# Interface mutations in a nanobody designed against a HAD family hydrolase

## The starting design

The starting design was a 123-residue nanobody directed against a HAD family hydrolase from a Chloroflexota bacterium. All structures were modelled, so every effect on binding is a prediction rather than a measurement. Residues are numbered sequentially along each chain.

Target sequence: MAVAGRPAGRSGGSRIVEHRQRNILRSAPPNGARARRRAVVFDFDGTLVDSYPLIEAAFSTVMRKHALDERARALFRQSRGLPLPEQMRRVSPDLWEDLVATYRRADSRLGPAQVFRGIPTLVRTLRQRGVQLGVVSCKRRVLVETELEGIGLHRYFDVIIGYEDVSPPKPAPDPLLAAINHLELPLGSALYVGDSLVDMETGQAARVRTVLAAWGHSAEMNGEFARYRLRALRPRDLLALVDDLGPNGHQHAA

Starting nanobody: QVQLVESGGGVVQPGRSLRLSCAASGFFFSISRMGWYRQAPGKQRELVASIDNLGDDINYADSVKGRFTISRDNSKNTMYLQMNSLKPEDTAVYYCARNRKNFSPPPEFYRYWGQGTQVTVSS

The predicted pose of the binder on its target:
């Protein structure tokens, strides 16, 4: 007996000629059948863009408006990489909604962050090598898209997961797993790159090879990161790590 | 396995309405940009409407703007096309499609397609 709602003659087949032709134009590897399919998924703030000076400035406005002291700043910094509402709940459970609103107004008046030196070249090189690219951020996706467009990198990315797209957020693995699933790759074919403990926890929870981006905050490196041995001191150091993705990535690249 | 199953097509008189549904499975629907395409007899397949994962960025073909409404329910993994004030020129097979990218603009090529559902507008 046919299942209700299942159309007779339903097939996975498609008659979409124009769709396939257009997708072929964006393919990176020549004779794609030989290329191993791989991906790099990046955090955004502190990884692709040098945004922490602006983040600190916006938080200084929050502190002034709400008469907060340096303990608030310490709590804010300790929660780096978490979504803004969760950071503000840690700063003040009673005021967090007001703190978020003040932060967002202050942040909206700041100019865009600069891209880290070496990131544009890395992104273009990875793309030229047929590596798929993604972003997983606790920042709202529309803001990530706007900043990527402003630095000329938006067109290179295949997936962007912002705060609003997947629940629960980092450090849960869910956003990273959704990004890799969207790319249709096994976990062993992907590298996750981030600059915070939240990113390290996310990658560990997802069982995805994870690299500490150490090019933007080396002055803040302390014993908290000691157990995370896979690191990149410069964006270009990721190229070797992508080439070194293990046999699992090899199995997927049919 | 990615699957897209369209339903809700049929034969209707001009001026009437239909609502198409696209049931999706085998991927994270809630992060995917989706679209409706149609192909009339003897014509190339054309974009009708597209919608991002949250329903915030929506695009329509000029020929359907104001008459058709795309929507989605991420809790049901379903996309919809409400087609009002149907005209004979809307007669086509309608396809649900999943975009290669999860964001806009502009939509790139769609990667996966359903089998389609026939809509016929005639007296």
């Amino acid at each position: 007996m046919a299942v209700a709602g299942r159309p007779a003659g339903r097939s996975g087949g498609s008659r979409i000629v124009e769709h396939r032709q257009r997708n072929i134009l964006r393919s990176a590897p020549p004779n794609g059948a030989r290329a191993r399919r791989r991906a790099v998924v990046f955090d955004f703030d502190g990884t692709l863009v040098d945004s922490y000076p602006l983040i600190e400035a916006a938080f200084s406005t929050v502190m002034r408006k709400h008469a907060l002291d340096e303990r608030a700043r310490a709590l804010f910094r300790q929660s780096r990489g978490l979504p803004l509402p969760e950071q503000m709940r840690r700063v003040s459970p009673d005021l967090w909604e007001d703190l978020v609103a003040t932060y967002r107004r202050a942040d909206s008046r700041l100019g865009p962050a600069q891209v880290f030196r070496g990131i544009p070249t890395l992104v273009r090189t990875l793309r030229q090598r047929g590596v798929q690219l993604g972003v997983v951020s606790c920042k709202r996706r529309v803001l990530v898209e706007t900043e990527l467009e402003g630095i000329g990198l938006h067109r290179y990315f295949d997936v962007i997961i912002g705060y609003e797209d997947v629940s629960p957020p980092k450090p849960a693995p869910d956003p990273l797993l959704a990004a890799i699933n969207h790319l249709e790759l096994p976990l062993g074919s992907a590298l996750y790159v981030g600059d915070s403990l939240v990113d390290m926890e996310t990658g560990q929870a997802a069982r995805v090879r994870t690299v500490l981006a150490a090019w933007g905050h080396s002055a803040e490196m302390n014993g908290e990161f000691a157990r995370y041995r896979l690191r990149a001191l410069r964006p270009r150091d990721l190229l070797a790590l992508v080439d070194d993705l293990g046999p699992n990535g090899h199995q997927h690249a049919a | 396995q990615v699957q897209l199953v369209e339903s809700g097509g049929g034969v209707v008189q001009p001026g009437r309405s239909l609502r198409l549904s696209c049931a999706a499975s085998g991927f994270f629907f809630s992060i995917s940009r989706m679209g409706w395409y149609r192909q009339a007899p003897g014509k190339q397949r054309e974009l009708v409407a597209s919608i991002d994962n949250l329903g915030d960025d929506i695009n329509y073909a000029d020929s359907v703007k104001g008459r058709f409404t795309i929507s989605r329910d991420n809790s049901k993994n379903t996309m919809y096309l409400q087609m009002n004030s149907l005209k004979p020129e809307d007669t086509a097979v309608y396809y649900c499609a999943r975009n290669r990218k999860n964001f806009s603009p502009p939509p790139e090529f769609y990667r996966y397609w359903g089998q389609g559902t026939q809509v016929t507008v005639s007296s």

CDR3 lay against the target strand spanning Val159 to Ile161. Its Asn102 hydrogen-bonded to the backbone of target Ile160, and its Phe103 nestled among residues including target Glu145, His154 and Phe157. Nanobody Arg100 formed a salt bridge with target Asp158, while nanobody Arg98, Arg111 and Tyr112 converged on target Glu184. In CDR1, Phe28 and Ile31 rested on the target helix bearing Ala178, Asn181 and His182. In CDR2, Asn53 hydrogen-bonded to target Arg141 and Asp165.

Each trial mutated the best design available at that point, termed the template.

## CDR3 and the acidic target residues Asp158 and Glu184

In trial 1, the CDR3 mutations K101E and Y112W were expected to reduce affinity. Lys101 had rested against target Asp158 and hydrogen-bonded to the backbone of target Arg155 and Phe157, while Tyr112 had hydrogen-bonded to target Glu184. The mutant could not be placed reliably. Glutamate may have been repelled by Asp158, and tryptophan lacks the tyrosine hydroxyl, but these effects were not separated. The starting design remained the template.

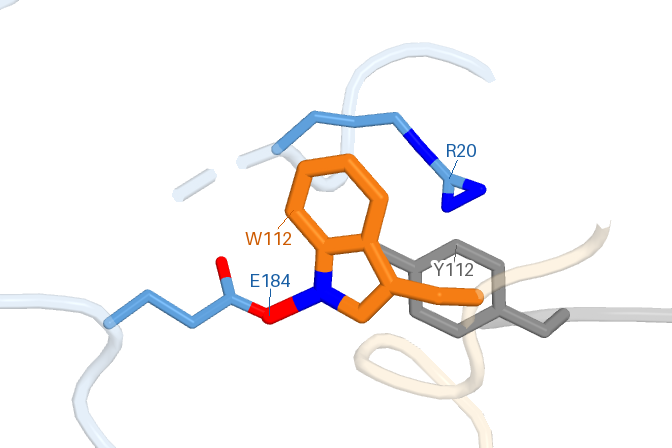
Y112W is shown with target Arg20 and Glu184, with the old side chain gray, the new one orange and target residues blue. Each close-up shows one of several predicted models, with close polar atoms joined by dashes; only those that persist from model to model count as bonds in the text.

Trial 2 combined S32W in CDR1 with R98H and F109E in CDR3, and the set was expected to reduce affinity. Arg98 had formed a salt bridge with target Glu184 and a hydrogen bond to the backbone of target His182. Ser32 and Phe109 had only grazed target His182 and His19, respectively. The new binding mode was uncertain, although a shorter, mostly neutral histidine would be a doubtful substitute for arginine. The set was dropped.

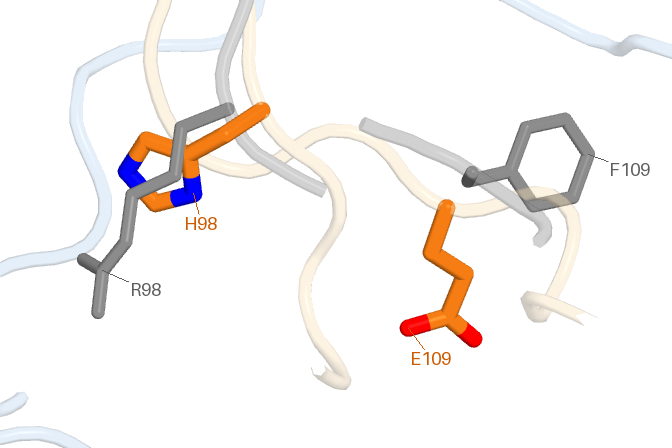
F109E and R98H are shown with the template superposed on the new pose and no target residue near enough to draw.

For trial 3, R100Y and F109Y in CDR3, a reduction in affinity was again expected. Although close to the like-charged target Arg127, Arg100 had paired with target Asp158 and bonded through its backbone to target His182. No dependable pose emerged. Losing the salt bridge may have outweighed any relief from repulsion, though F109Y could also have contributed. Neither mutation was kept.

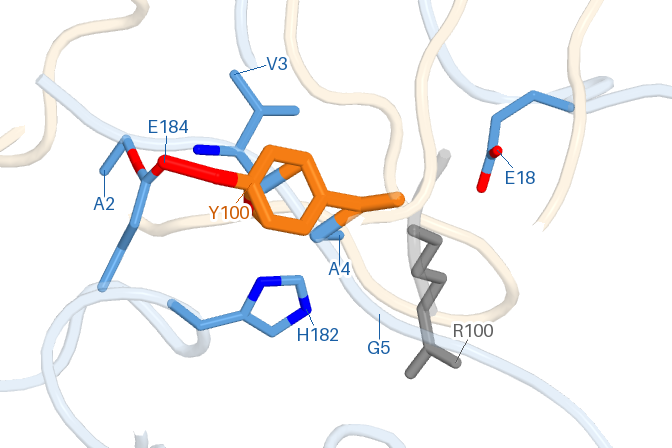
R100Y is shown with target residues including Glu18, His182 and Glu184.

## The rim of the interface

Trial 4 introduced F28Y in CDR1, N53G in CDR2 and Y112Q in CDR3, which together were expected to enhance affinity greatly. Phe28 had leaned on target Ala178 and Asn181. Tyr28 stayed against Ala178 and formed a hydrogen bond from its own backbone to Asn181. Gly53 gave up the bonds to target Arg141 and Asp165, and Gln112 preserved the hydrogen bond to target Glu184 without the aromatic packing.

As the pose shifted, nanobody Arg111 lost its proximity to the like-charged target Arg37, settled against Glu184 and bonded to the backbone of target His182. The benefit may have come from this reseating and could not be assigned to one mutation. All three entered the template.

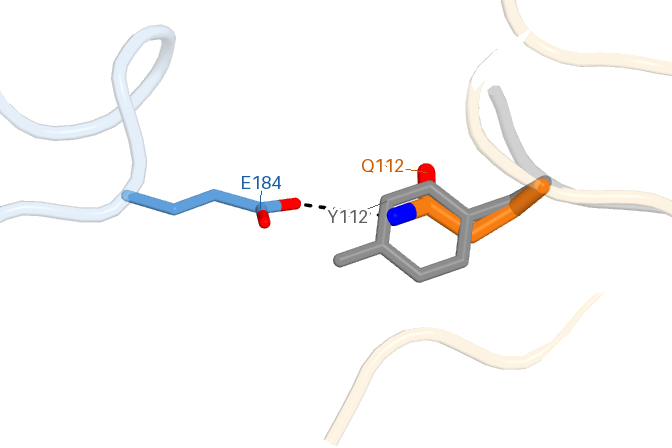
Y112Q is shown beside target Glu184, with the previous template superposed on the new pose.

In trial 5, D56T in CDR2 and N99S in CDR3 were expected to enhance affinity further. Position 56 had no persistent target contact before or after, and Ser99, like Asn99, only brushed target His182. The pose moved, but the contacts did not explain the gain. Both mutations were carried forward.

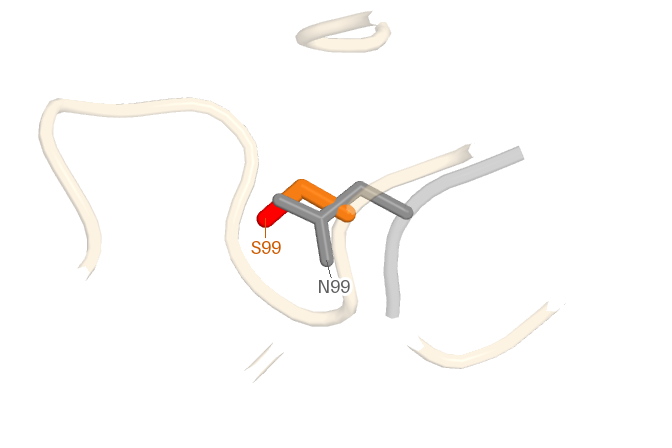
N99S is shown with no target residue within drawing range.

## The CDR3 tip and the helix-facing side of CDR1

The CDR3 pair K101H and N102M, tested in trial 6, was expected to reduce affinity sharply. Lys101 had bonded to the target backbone at Arg155 and Phe157, and Asn102 had done so at Ile160 while lying against target Val159. The mutant had no well-defined placement. Histidine has less reach than lysine, and methionine lacks the amide of asparagine, so either could have disturbed recognition of the target backbone. The template was unchanged.

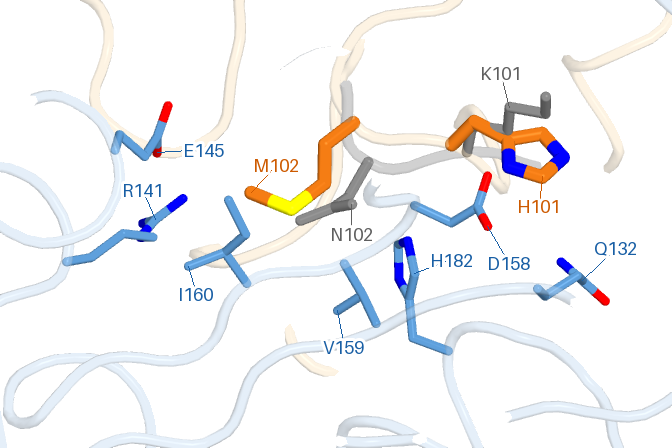
N102M and K101H are shown with the template superposed, near target residues including Asp158, Val159 and Ile160.

Trial 7 joined the CDR1 reversion Y28F to F103Y and Y110F in CDR3, with an expected reduction in affinity. Phe28 kept the contacts of Tyr28, while position 110 lost a marginal contact with target Gln21. Tyr103 gained hydrogen bonds to the backbone of target His154 and Phe157 but no longer packed against target Val159. In the shifted pose, nanobody Lys101 lost its bond to Phe157, and nanobody Arg111 lost its packing on target Glu184. The added hydroxyl may have won new bonds at the expense of existing contacts, although it was not tested alone. The variant was set aside.

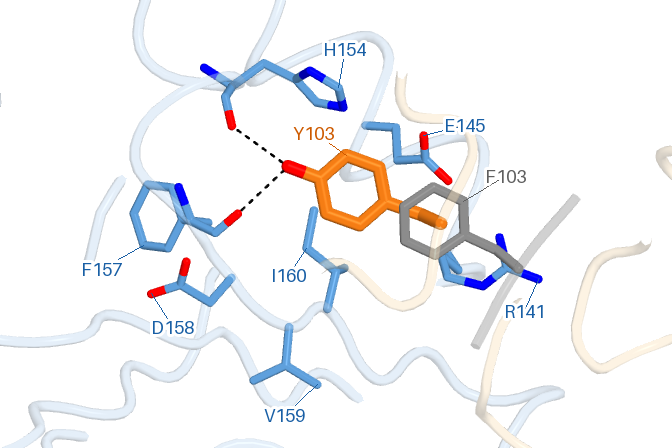
F103Y is shown among target residues including Glu145, His154, Phe157 and Val159.

In trial 8, the adjacent CDR1 mutations F27Y and Y28F were expected to reduce affinity. Either ring at position 27 barely reached target Asn181. Phe28 still lay against target Ala178 and Asn181, but the pose changed and its backbone hydrogen bond to Asn181 disappeared. Phe28 had kept that bond in trial 7, so its loss was not an inevitable result of removing the hydroxyl. The template retained Phe27 and Tyr28.

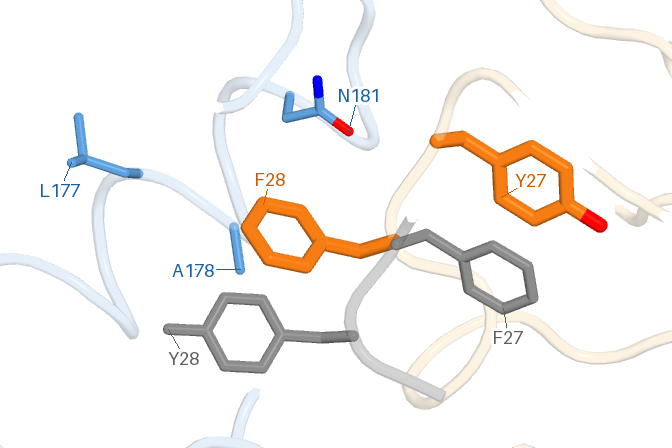
Y28F and F27Y are shown with target Leu177, Ala178 and Asn181.

## The C-terminal half of CDR3

Trial 9 tested Q112N alone, which was expected to reduce affinity. Gln112 had hydrogen-bonded to target Glu184, whereas Asn112 scarcely touched it. Asparagine carries the same amide on a chain one methylene shorter, suggesting that reach mattered here. Nanobody Phe103 gained packing against target Asp158 as the pose adjusted, apparently without compensating. Gln112 was retained.

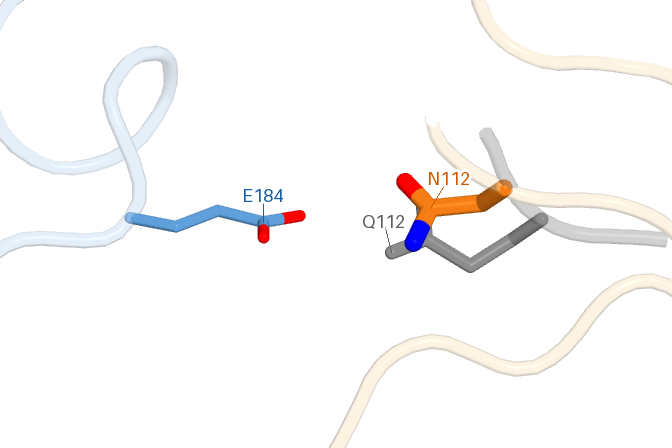
Q112N is shown with target Glu184.

The single mutation of trial 10, P106D, was expected to enhance affinity. Neither residue made lasting contact with the target. The pose shifted, bringing nanobody Phe103 against target Asp158, while nanobody Arg111 lost its bond to target His182 and its packing and salt bridge with target Glu184. These changes did not readily explain the gain. Replacing the rigid proline may have let the loop settle differently. Asp106 joined the template.

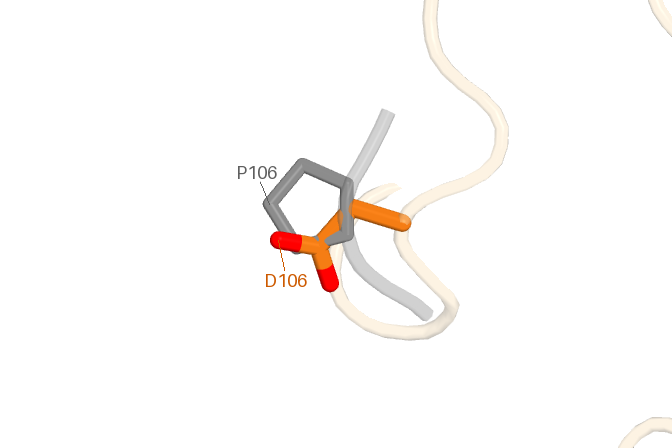
P106D is shown with no target residue close enough to appear.

## The target strand and its flanks

In trial 11, S32N in CDR1 and N102Y in CDR3 were expected to reduce affinity substantially. Ser32 had only skimmed target His182, whereas Asn102 had packed against target Val159 and bonded to the Ile160 backbone. The complex could not be modelled with confidence. A bulky ring may fit poorly where a compact amide met the strand, in keeping with the methionine variant of trial 6, but neither replacement was isolated. Both mutations were discarded.

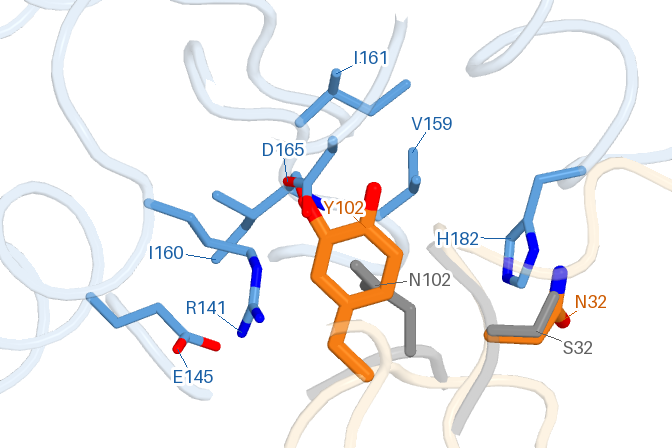
N102Y and S32N are shown with the template overlaid, near target residues including Val159, Ile160 and His182.

Trial 12 comprised D52A and L54D in CDR2 and K101N in CDR3, for which a large reduction in affinity was expected. In the template, Asp52 formed a salt bridge with target Arg141, Leu54 rested on target Glu164, and Lys101 bonded to the target backbone beside Asp158. The mutant's pose was unresolved, but each change had a plausible cost. Alanine cannot form the salt bridge, aspartate could repel Glu164, and asparagine lacks the length and charge of lysine. None was adopted.

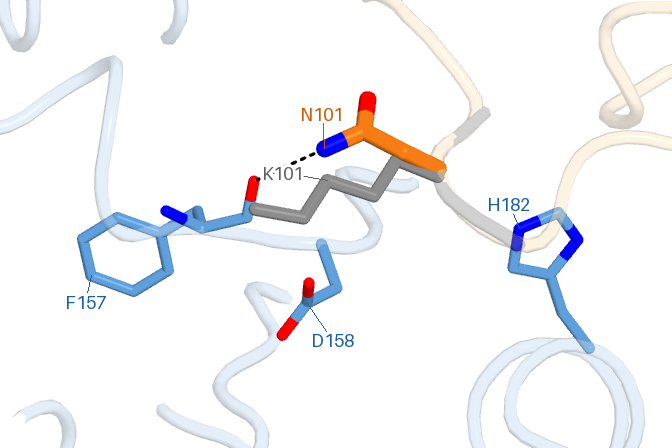
K101N is shown with target Phe157, Asp158 and His182, with the template overlaid on the new pose.

Together, F27G in CDR1, L54T in CDR2 and N102P in CDR3 were expected to reduce affinity markedly in trial 13. Phe27 had made only glancing contact with target Asn181, while Leu54 had packed against target Glu164 and Asn102 had engaged target Val159 and Ile160. No trustworthy placement was found. Proline cannot donate a hydrogen bond and constrains the backbone, so it may have disrupted the strand contact, though the other mutations could have shared responsibility. The template stood.

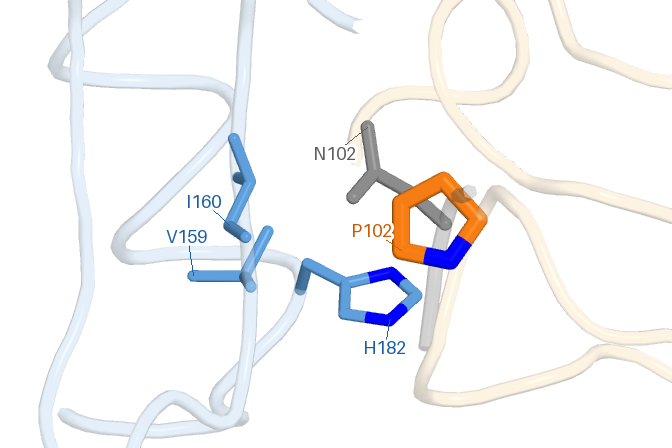
N102P is shown with target Val159, Ile160 and His182, with the template superposed.

## The surface around target His182

Trial 14 paired I31A in CDR1 with R98N in CDR3 and was expected to reduce affinity strongly. Ile31 had fitted among target Ile161, Asp165, Ala178 and His182, whereas Ala31 only grazed target Ile161, Asp165 and Val166. Asn98 kept neither of the arginine's interactions with His182 and target Glu184.

In the altered pose, nanobody Ser30 bonded to the Asp165 backbone, and nanobody Arg111 re-engaged His182 and Glu184. However, nanobody Tyr28 lost its bond to target Asn181, and Asn102 lost its packing on target Val159. The new polar contacts apparently could not offset the losses, and the pair was rejected.

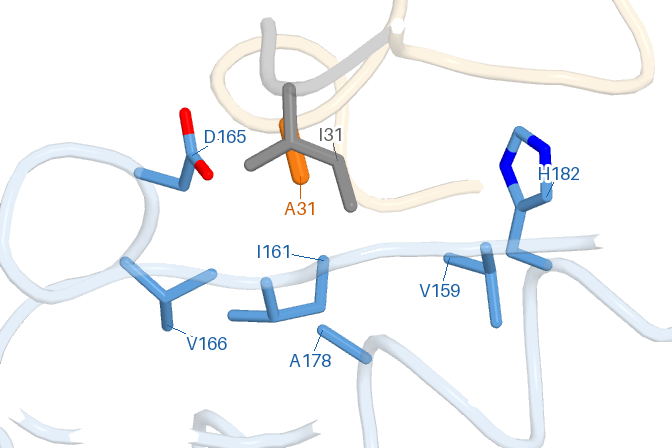
I31A is shown with target residues including Ile161, Asp165, Ala178 and His182.

In trial 15, R98S and R100H in CDR3 were expected to reduce affinity greatly. Ser98 lost the links to target His182 and Glu184. In the shifted pose, His100 kept its backbone hydrogen bond to His182 and gained a bond to target Gln132, but the salt bridge to target Asp158 was gone. Weaker charge complementarity was a likely cause, and the template was kept.

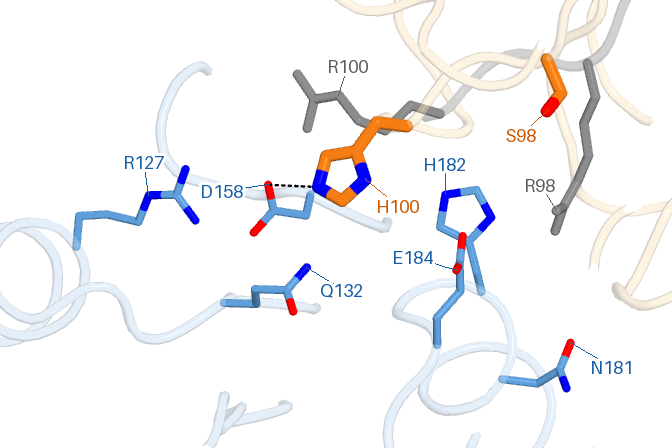
R100H and R98S are shown with target residues including Gln132, Asp158, His182 and Glu184.

## The interface as a whole

The best design was the template established in trial 10, carrying F28Y, N53G, D56T, N99S, P106D and Y112Q. Its interface was modelled with confidence, and its predicted affinity was far higher than that of the starting design.

Final nanobody: QVQLVESGGGVVQPGRSLRLSCAASGFYFSISRMGWYRQAPGKQRELVASIDGLGTDINYADSVKGRFTISRDNSKNTMYLQMNSLKPEDTAVYYCARSRKNFSPDPEFYRQWGQGTQVTVSS

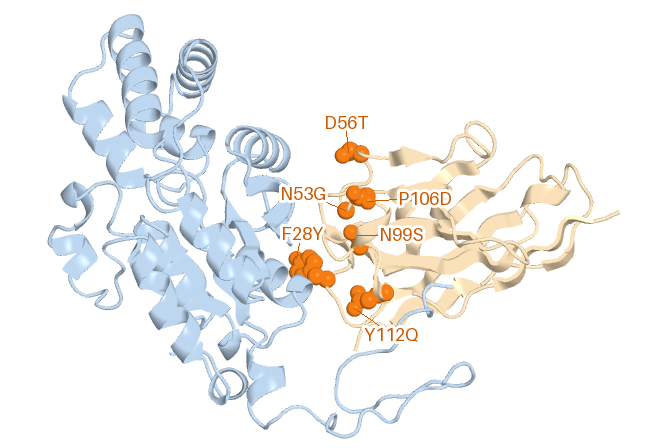
The final complex is shown with the target pale blue, the nanobody pale orange and side chains differing from the start as orange spheres.

The predictions favored long, basic side chains at nanobody positions 98, 100 and 101, facing target Glu184, Asp158 and the nearby backbone. They also favored a compact amide at 102 against the target strand, phenylalanine at 103 beside it, and a sizeable aliphatic residue at 31 between strand and helix. Around this core, the preferred design placed Tyr28 on the target helix, Asp52 opposite target Arg141 and Leu54 against target Glu164. These preferences were inferred from combined mutations. Only two were isolated: glutamine over asparagine at 112, where it reached Glu184, and aspartate over proline at 106, away from direct contact.

The changes to avoid, according to the predictions, were those that shortened, neutralized or reversed the charge of the basic residues at 98, 100 and 101, put a larger side chain or proline at 102, added a hydroxyl at 103, or trimmed Ile31. Every predicted gain left this core in place and came from mutations around its edge.